User: The target is a Streptomyces anti-sigma factor antagonist.

Target sequence: MTEETSWLGGTAPDWPGGRAQNCVRVSECAEPGAWVVKVEGALDMDSMDPFAQALMAAAHRMPRVVVDASGVIFADSMFLNLLLRVRPETHVVVAAPRPNLRRLLELTGVDRVLDVCETVSDALS

Starting nanobody, numbered sequentially: QVQLVESGGGLVQPGGSLRLSCAASGFPISSAINSWVRQAPGEGFEWVSSIFVDGRIIDGDSAKGRFTTSRDDAKNTLYLQMSNLQPEDTGVYYCATIAGMSPDGVSLSWGQGTQVTVSS

Computed backbone of the complex, before any changes:
């Protein structure tokens, strides 16, 4: 990790191995009354598109979309902007954020305007 | 070097107004998420509001209807316009700039705070 100002450079993060960490994995699962979108990896402006497409499509179709964030290891402001953008379209729940993501949600107040749960199971109930 | 300096606090009577400023240096303030938080004496931090890179603002319950968050990119400054202040608004107000999170933690900077005291 470089210094704070270089962290905001607007390109892919400085991860070991170059662009391998741009491999964001998105998987989806239908549940009764909800759609679960699981996202894994480092989410920034260069890697966000697969998650954004899955989330926006689910938000258009489903009354509840659960974002399983258990695999999110890096997220910048674009991730939060996306969640806020889809919030009016569906009931968005962020499930299982790792401690650093949970702190990010708290410091920005996002956890006060959308639901955050400890587990996907809780988000589905 | 990222620096944030809050100013504009002071002593006001109930019903009064203050405008807090948070001057940023070392980075464009619009390039990250900016938050206002406050801490009353003997209490934990309370989130007040945030402004996002795209200009979207979200407000906490304490801010709705009374406080307005804004950002002046040309002056590289975040503002909190507070109106109808009450004694329960007394505390130290901090601004924070938040870039995101990684395995190493949340990337943030915050200032030293400015004191707001609402008292007859």
């Amino acid at each position: 990790m470089t210094e704070e100002t270089s962290w905001l450079g607007g390109t892919a993060p400085d991860w070991p191995g170059g662009r391998a960490q741009n491999c964001v994995r998105v998987s989806e699962c239908a549940e009764p009354g909800a759609w679960v979108v699981k996202v894994e990896g480092a989410l920034d402006m260069d890697s966000m598109d697969p998650f954004a497409q899955a989330l926006m499509a689910a938000a258009h179709r489903m009354p509840r979309v659960v974002v399983d964030a258990s695999g999110v290891i890096f997220a910048d402001s674009m991730f939060l902007n996306l969640l806020l953008r889809v919030r009016p379209e569906t009931h968005v729940v962020v499930a299982a954020p790792r401690p650093n993501l949970r702190r990010l949600l708290e410091l920005t107040g996002v956890d006060r305007v959308l639901d955050v749960c400890e587990t996907v199971s809780d988000a589905l109930s | 070097q990222v620096q944030l300096v809050e100013s504009g606090g002071g002593l006001v009577q109930p019903g009064g107004s203050l405008r807090l400023s948070c001057a940023a240096s070392g980075f464009p303030i619009s390039s990250a998420i900016n938050s206002w938080v406050r801490q009353a004496p003997g209490e934990g931090f309370e989130w007040v509001s945030s402004i996002f890179v795209d200009g979207r603002i979200i407000d906490g319950d304490s801010a709705k209807g009374r406080f307005t968050t804004s950002r002046d990119d040309a002056k590289n400054t975040l503002y909190l316009q507070m109106s109808n202040l009450q004694p329960e608004d007394t505390g130290v107000y901090y601004c924070a700039t938040i870039a995101g999170m990684s395995p190493d933690g949340v990337s943030l900077s915050w200032g030293q705070g400015t004191q707001v005291t609402v008292s007859s």

Reply: All structures and binding effects here are a model's predictions, presumably reasonable but not measured.

User: How do binder mutations I33V and A99P affect binding strength?

Reply: Ile33 in CDR1 contacts target Ser77 and Thr108, and Ala99 in CDR3 meets target Trp7. Predicted strength is about unchanged, so the starting design remains the reference. In a shifted pose, Pro99 forms a backbone hydrogen bond with target Ser77, perhaps offsetting Val33's lost contact there and binder Ser35's lost bond to target Leu107.

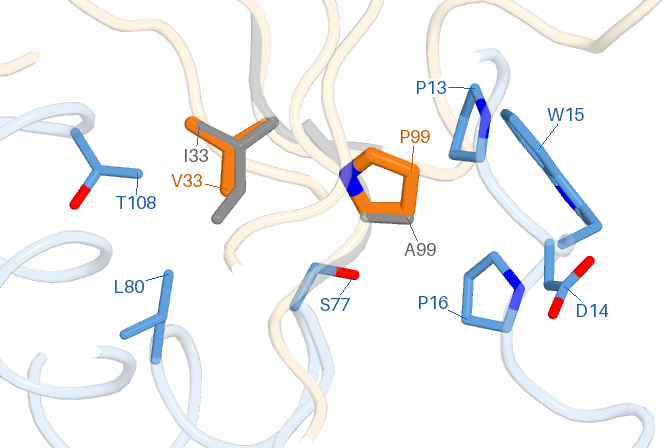
I33V and A99P near target Trp15, Ser77 and Thr108, with old side chains gray (overlaid on the new pose), new ones orange and target residues blue. Each close-up shows one of several predicted models, with close polar atoms joined by dashes; the text follows the consensus of the predictions, so the two can differ.

User: How would you categorise I98S, G100I, P103W and V106D?

Reply: In CDR3, Ile98 contacts target Leu107 and Thr108, Gly100 grazes target Ala75, Pro103 meets target Ile73 and Asn100, and Val106 lies against target Arg103, Leu104 and Leu107. The mutant is predicted to be affinity-reducing. The pose moves, and Ser98 and Asp106 abandon the target's leucines, which probably suit nonpolar partners better.

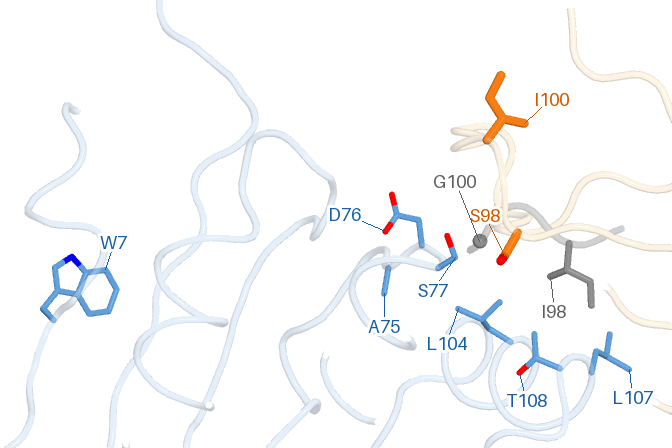
I98S and G100I near target Ser77, Leu104 and Leu107.

User: Do A99P, M101I, S107F and L108D do anything to binding?

Reply: Ala99 touches target Trp7, Met101 nestles among target Ile73, Phe74, Ala75, Asn100, Leu101 and Leu104, and binder Ser107 and Leu108 are peripheral. Together they are predicted to be neutral, and the reference stays. Ile101 keeps most of methionine's contacts and Phe107 reaches target Trp15, but binder Ile98 and Val106 lose some packing, possibly cancelling any gain.

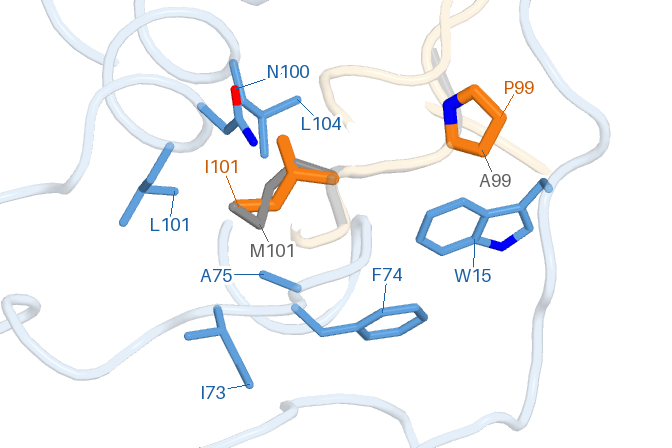
M101I and A99P, overlaid with the reference, near target Trp15, Phe74 and Leu104.

User: What is the impact of V53Y, I98Q, P103F and S107F?

Reply: Val53 in CDR2 skims target Ser77 and Asn81, and Ser107 skims target Glu4. Ile98 rests on target Leu107 and Thr108, and Pro103 on target Ile73. Predicted binding strength falls sharply. The binder cannot be placed reliably, so contacts cannot explain the loss.

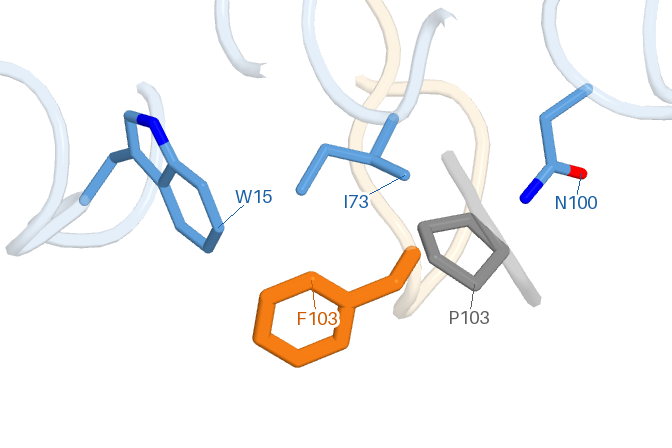
P103F near target Trp15, Ile73 and Asn100.

User: Which category fits G26L with G105P?

Reply: Gly26 in CDR1 has no lasting contact, and Gly105 in CDR3 brushes target Asn100. The pair is modelled as strongly affinity-reducing. Neither new residue engages the target, while binder Pro103 loses target Ile73 and Asn100, and binder Val106 loses target Arg103. Proline may forbid a loop shape that glycine allows, though its effect is not isolated.

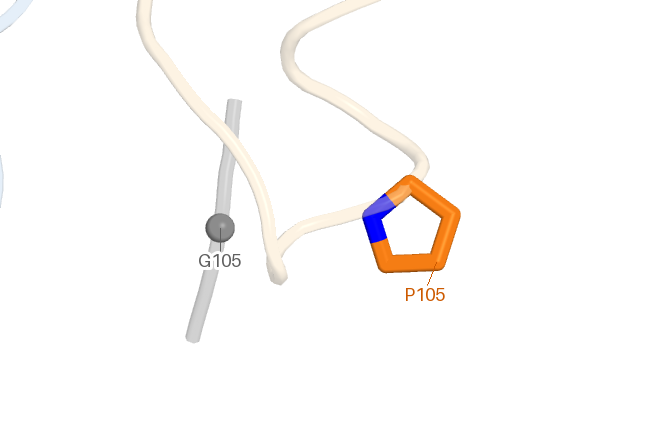
G105P overlaid with the reference, with no target residue close enough to draw.

User: Do I58L and A99K change binding at all?

Reply: Ile58 in CDR2 contacts target Gly109, Val110 and Val113, and Ala99 contacts target Trp7. Yes, predicted binding strengthens, and this mutant becomes the reference. Leu58 trades target Gly109 for Leu84, while Lys99 bonds backbone to backbone with target Ser77. Leucine may fit this hydrophobic patch better, but either mutation could be responsible.

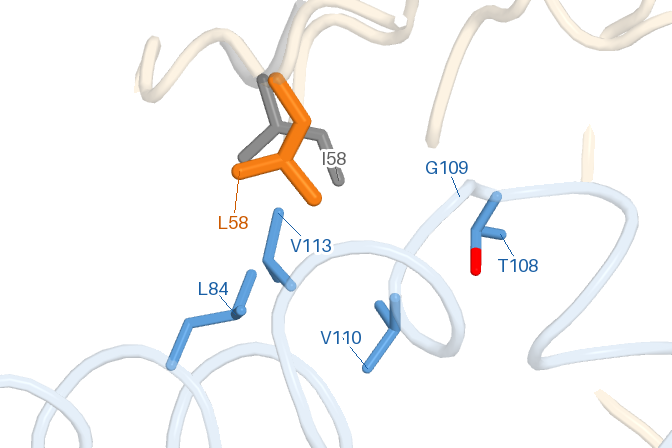
I58L near target Leu84, Val110 and Val113.

User: Identify the impact of V53L.

Reply: Val53 lies at the fringe of target Ser77 and Asn81. Computed binding strength is essentially unaffected, so valine stays. Leu53 only grazes target Ser77, so its extra carbon apparently buries little surface.

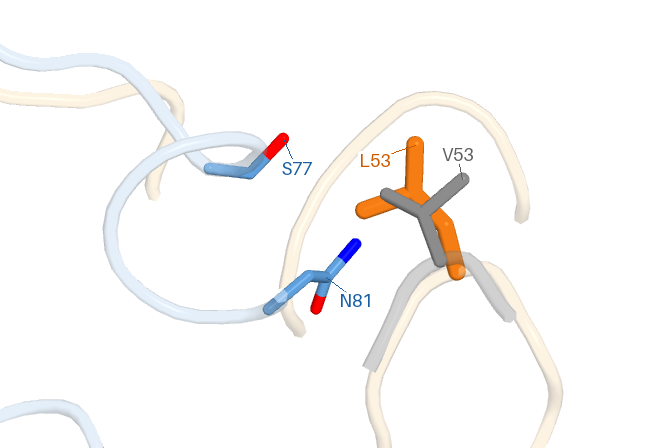
V53L near target Ser77 and Asn81.

User: Categorise S50A, L58M, G100K and L108Y.

Reply: Ser50 in CDR2 hydrogen-bonds to the backbone of target Thr108, and Leu58 covers target Leu84, Val110 and Val113. Gly100 lightly touches target Ala75, Asp76 and Leu104, as Leu108 does target Leu107. The prediction is strongly affinity-reducing, with no dependable arrangement of the complex. Losing serine's hydroxyl or crowding the glycine's site could contribute.

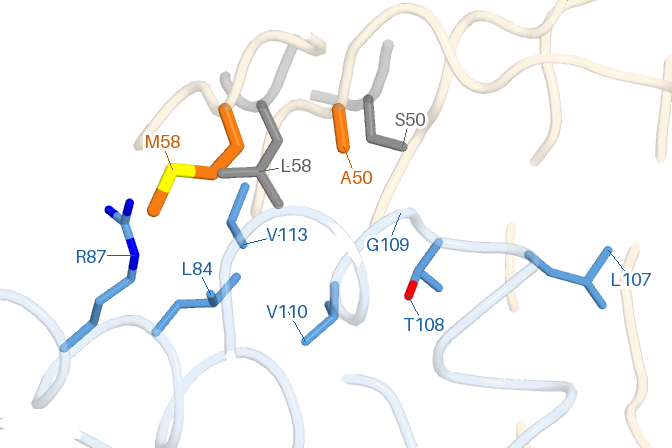
L58M and S50A near target Leu84, Thr108 and Val110.

User: Does anything happen with S50Y, F52G, I98F and S102A?

Reply: Ser50 and Ile98 meet target Thr108, Phe52 covers target Leu80, Leu84 and Val110, and Ser102 touches target Phe74 and Asn100. Yes, predicted binding weakens greatly. No trustworthy pose emerges, so I can only guess that removing one ring and forcing in others spoils the fit.

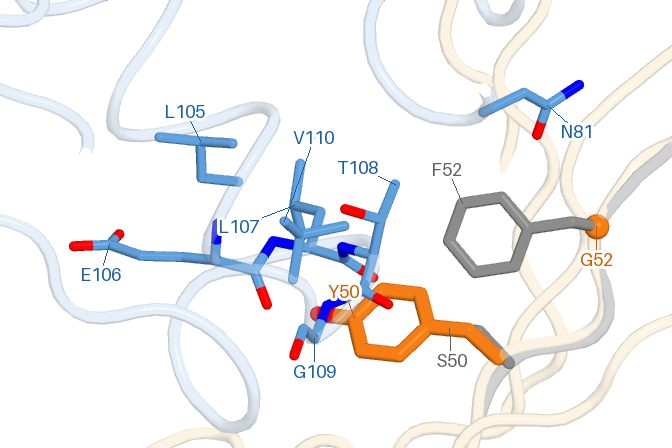
S50Y and F52G, laid onto the reference pose, near target Asn81, Thr108 and Val110.

User: What does S107L do to binding strength?

Reply: Binder Ser107 has no stable contact in the reference. Predicted strength increases, and the mutation is carried forward. The new leucine lies against target Trp15, probably burying nonpolar surface on the indole ring. Phenylalanine reaches that ring too in the earlier neutral mutant, where accompanying mutations may mask a benefit.

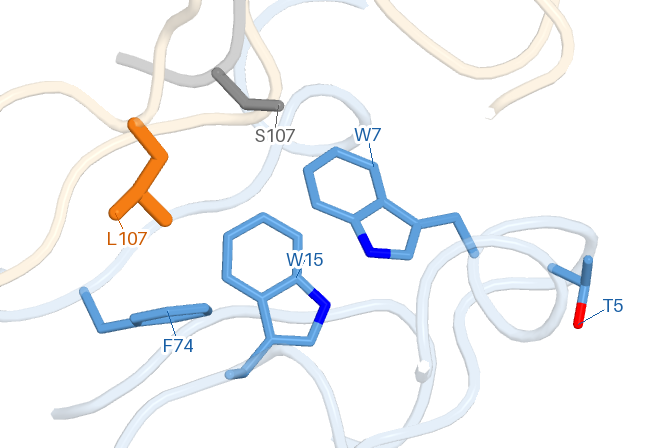
S107L near target Trp7, Trp15 and Phe74.

User: How would you classify S31R, V53I, D54G and L108A?

Reply: Ser31 brushes target Trp7, Val53 target Ser77 and Asn81, and Leu108 target Leu107, while Asp54 has no regular partner. The set is predicted to be affinity-enhancing and becomes the reference. Ile53 contacts target Met78, and its backbone hydrogen-bonds to target Asn81. The other new residues make no lasting contact, which suggests a role for Ile53, although Gly54 might help by relaxing the loop.

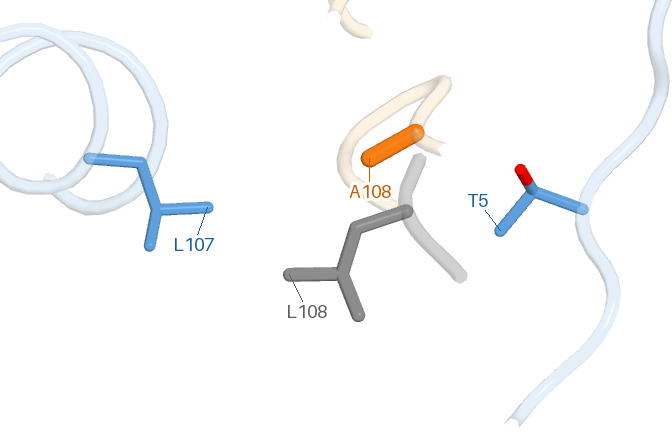
L108A near target Thr5 and Leu107.

User: Do K99S and M101K matter for binding?

Reply: Lys99 and Met101 make backbone hydrogen bonds with target Ser77 and Ala75 respectively, and the methionine fills the pocket around target Phe74, Leu101 and Leu104. Yes, binding is expected to be far weaker. Lys101 forms a salt bridge with target Asp44 instead, the pose shifts, and both backbone bonds disappear. A charge probably suits that greasy pocket poorly, though Ser99 may contribute.

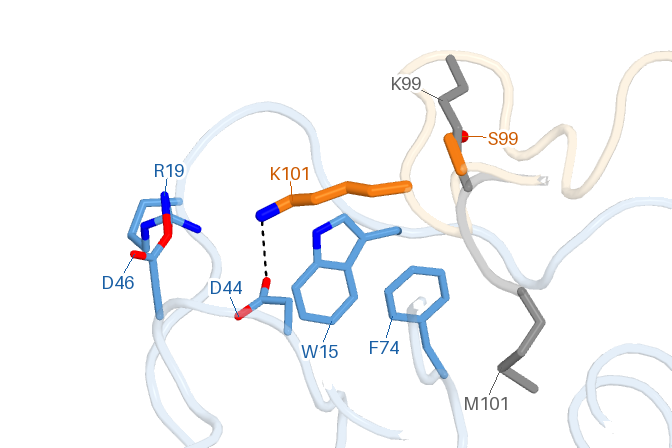
M101K and K99S, overlaid with the reference, near target Asp44 and Phe74.

User: What is the impact of I33V alone?

Reply: Ile33 now touches target Ser77, Leu80 and Thr108. Modelled binding strength is about the same, so isoleucine stays. Val33 retains only target Thr108, suggesting that the other contacts add little.

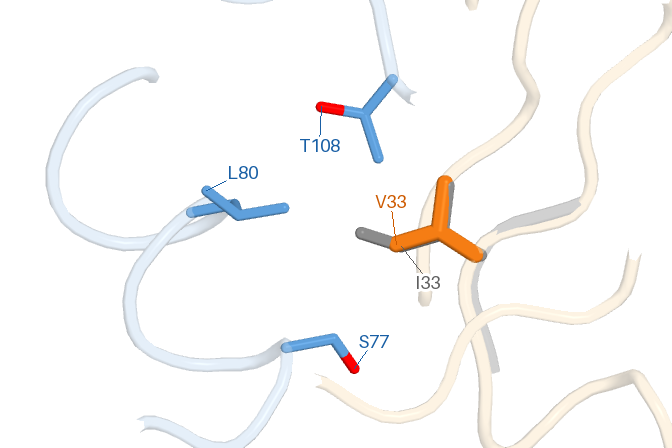
I33V near target Ser77, Leu80 and Thr108.

User: Categorise M101F.

Reply: Met101 sits between the target's Phe74 loop and Leu104 helix. The mutation is predicted to be affinity-neutral and is not kept. Phe101 preserves the bond to target Ala75 and exchanges target Leu104 for Val72, while binder Ile98 and Pro103 lose some packing. The pocket seems to accept several hydrophobic shapes.

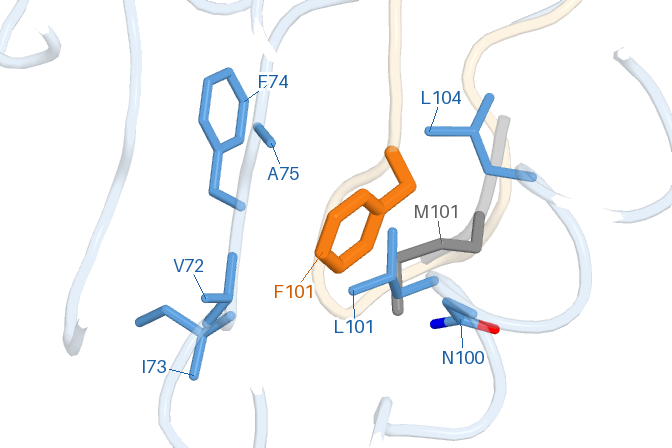
M101F near target Val72, Phe74 and Leu104.

User: Do G26Y, F52Y, V106G and S109I affect binding?

Reply: Binder Gly26 and Ser109 lack steady partners. Phe52 contacts target Leu80, Leu84, Thr108 and Val110, and Val106 contacts target Arg103, Leu104 and Leu107. Yes, predicted binding drops steeply. In a shifted pose, Tyr52 hydrogen-bonds to target Thr108 but loses Leu80 and Val110. Ile109 reaches target Trp7, while binder Gly106 disengages and Ile53 loses its contacts. The lost hydrophobic packing plausibly outweighs the additions.

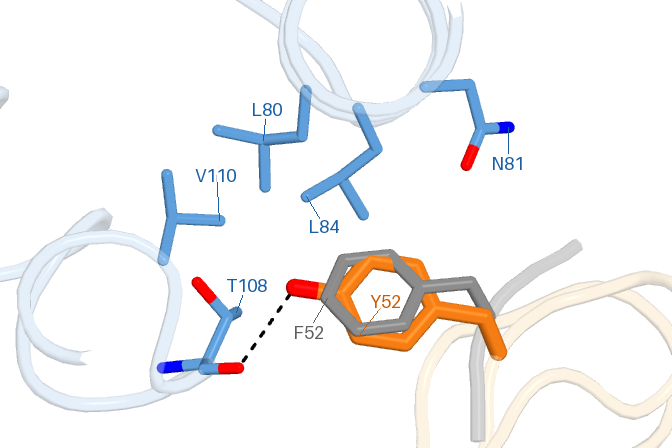
F52Y near target Leu80, Leu84 and Thr108.

User: Which design comes out best, and what does this target want?

Reply: The best carries S31R, V53I, D54G, I58L, A99K, S107L and L108A. It is predicted to bind far better than the start, with a confidently modelled interface.

Final sequence: QVQLVESGGGLVQPGGSLRLSCAASGFPISRAINSWVRQAPGEGFEWVSSIFIGGRILDGDSAKGRFTTSRDDAKNTLYLQMSNLQPEDTGVYYCATIKGMSPDGVLASWGQGTQVTVSS

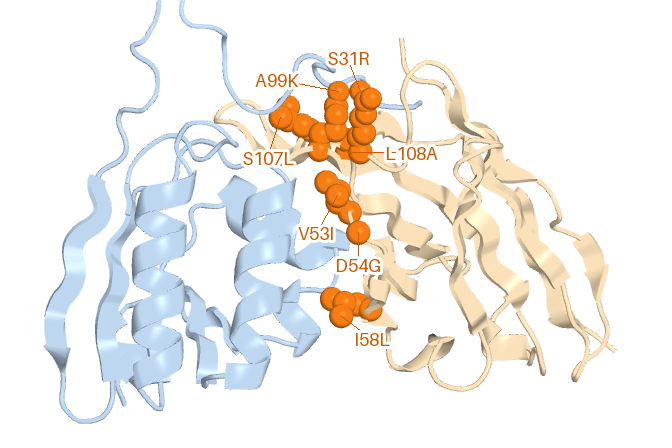
The final complex, with the target pale blue, the binder pale orange and mutated side chains as orange spheres.

The predictions favor hydrophobic contacts supported by hydrogen bonds to the target's backbone. In CDR2, that means Phe52 and Leu58 over target Leu84 and Val110, Ile53 beside target Met78, and a small Ser50 bonding to target Thr108.

In CDR3, they favor a hydrophobic residue at 101, aliphatic residues at 98 and 106 against the target's Leu107 helix, and leucine at 107 against target Trp15, the only gain traced to a single mutation. The binder's backbone at 99 and 101 pairs with target Ser77 and Ala75.

They disfavor charge at binder position 101, polar or tiny replacements at 98 and 106, bulky residues at 100 and 103, proline at 105, and replacing Ser50 or Phe52. Each of these warnings comes from combined mutations, so the individual blame is uncertain.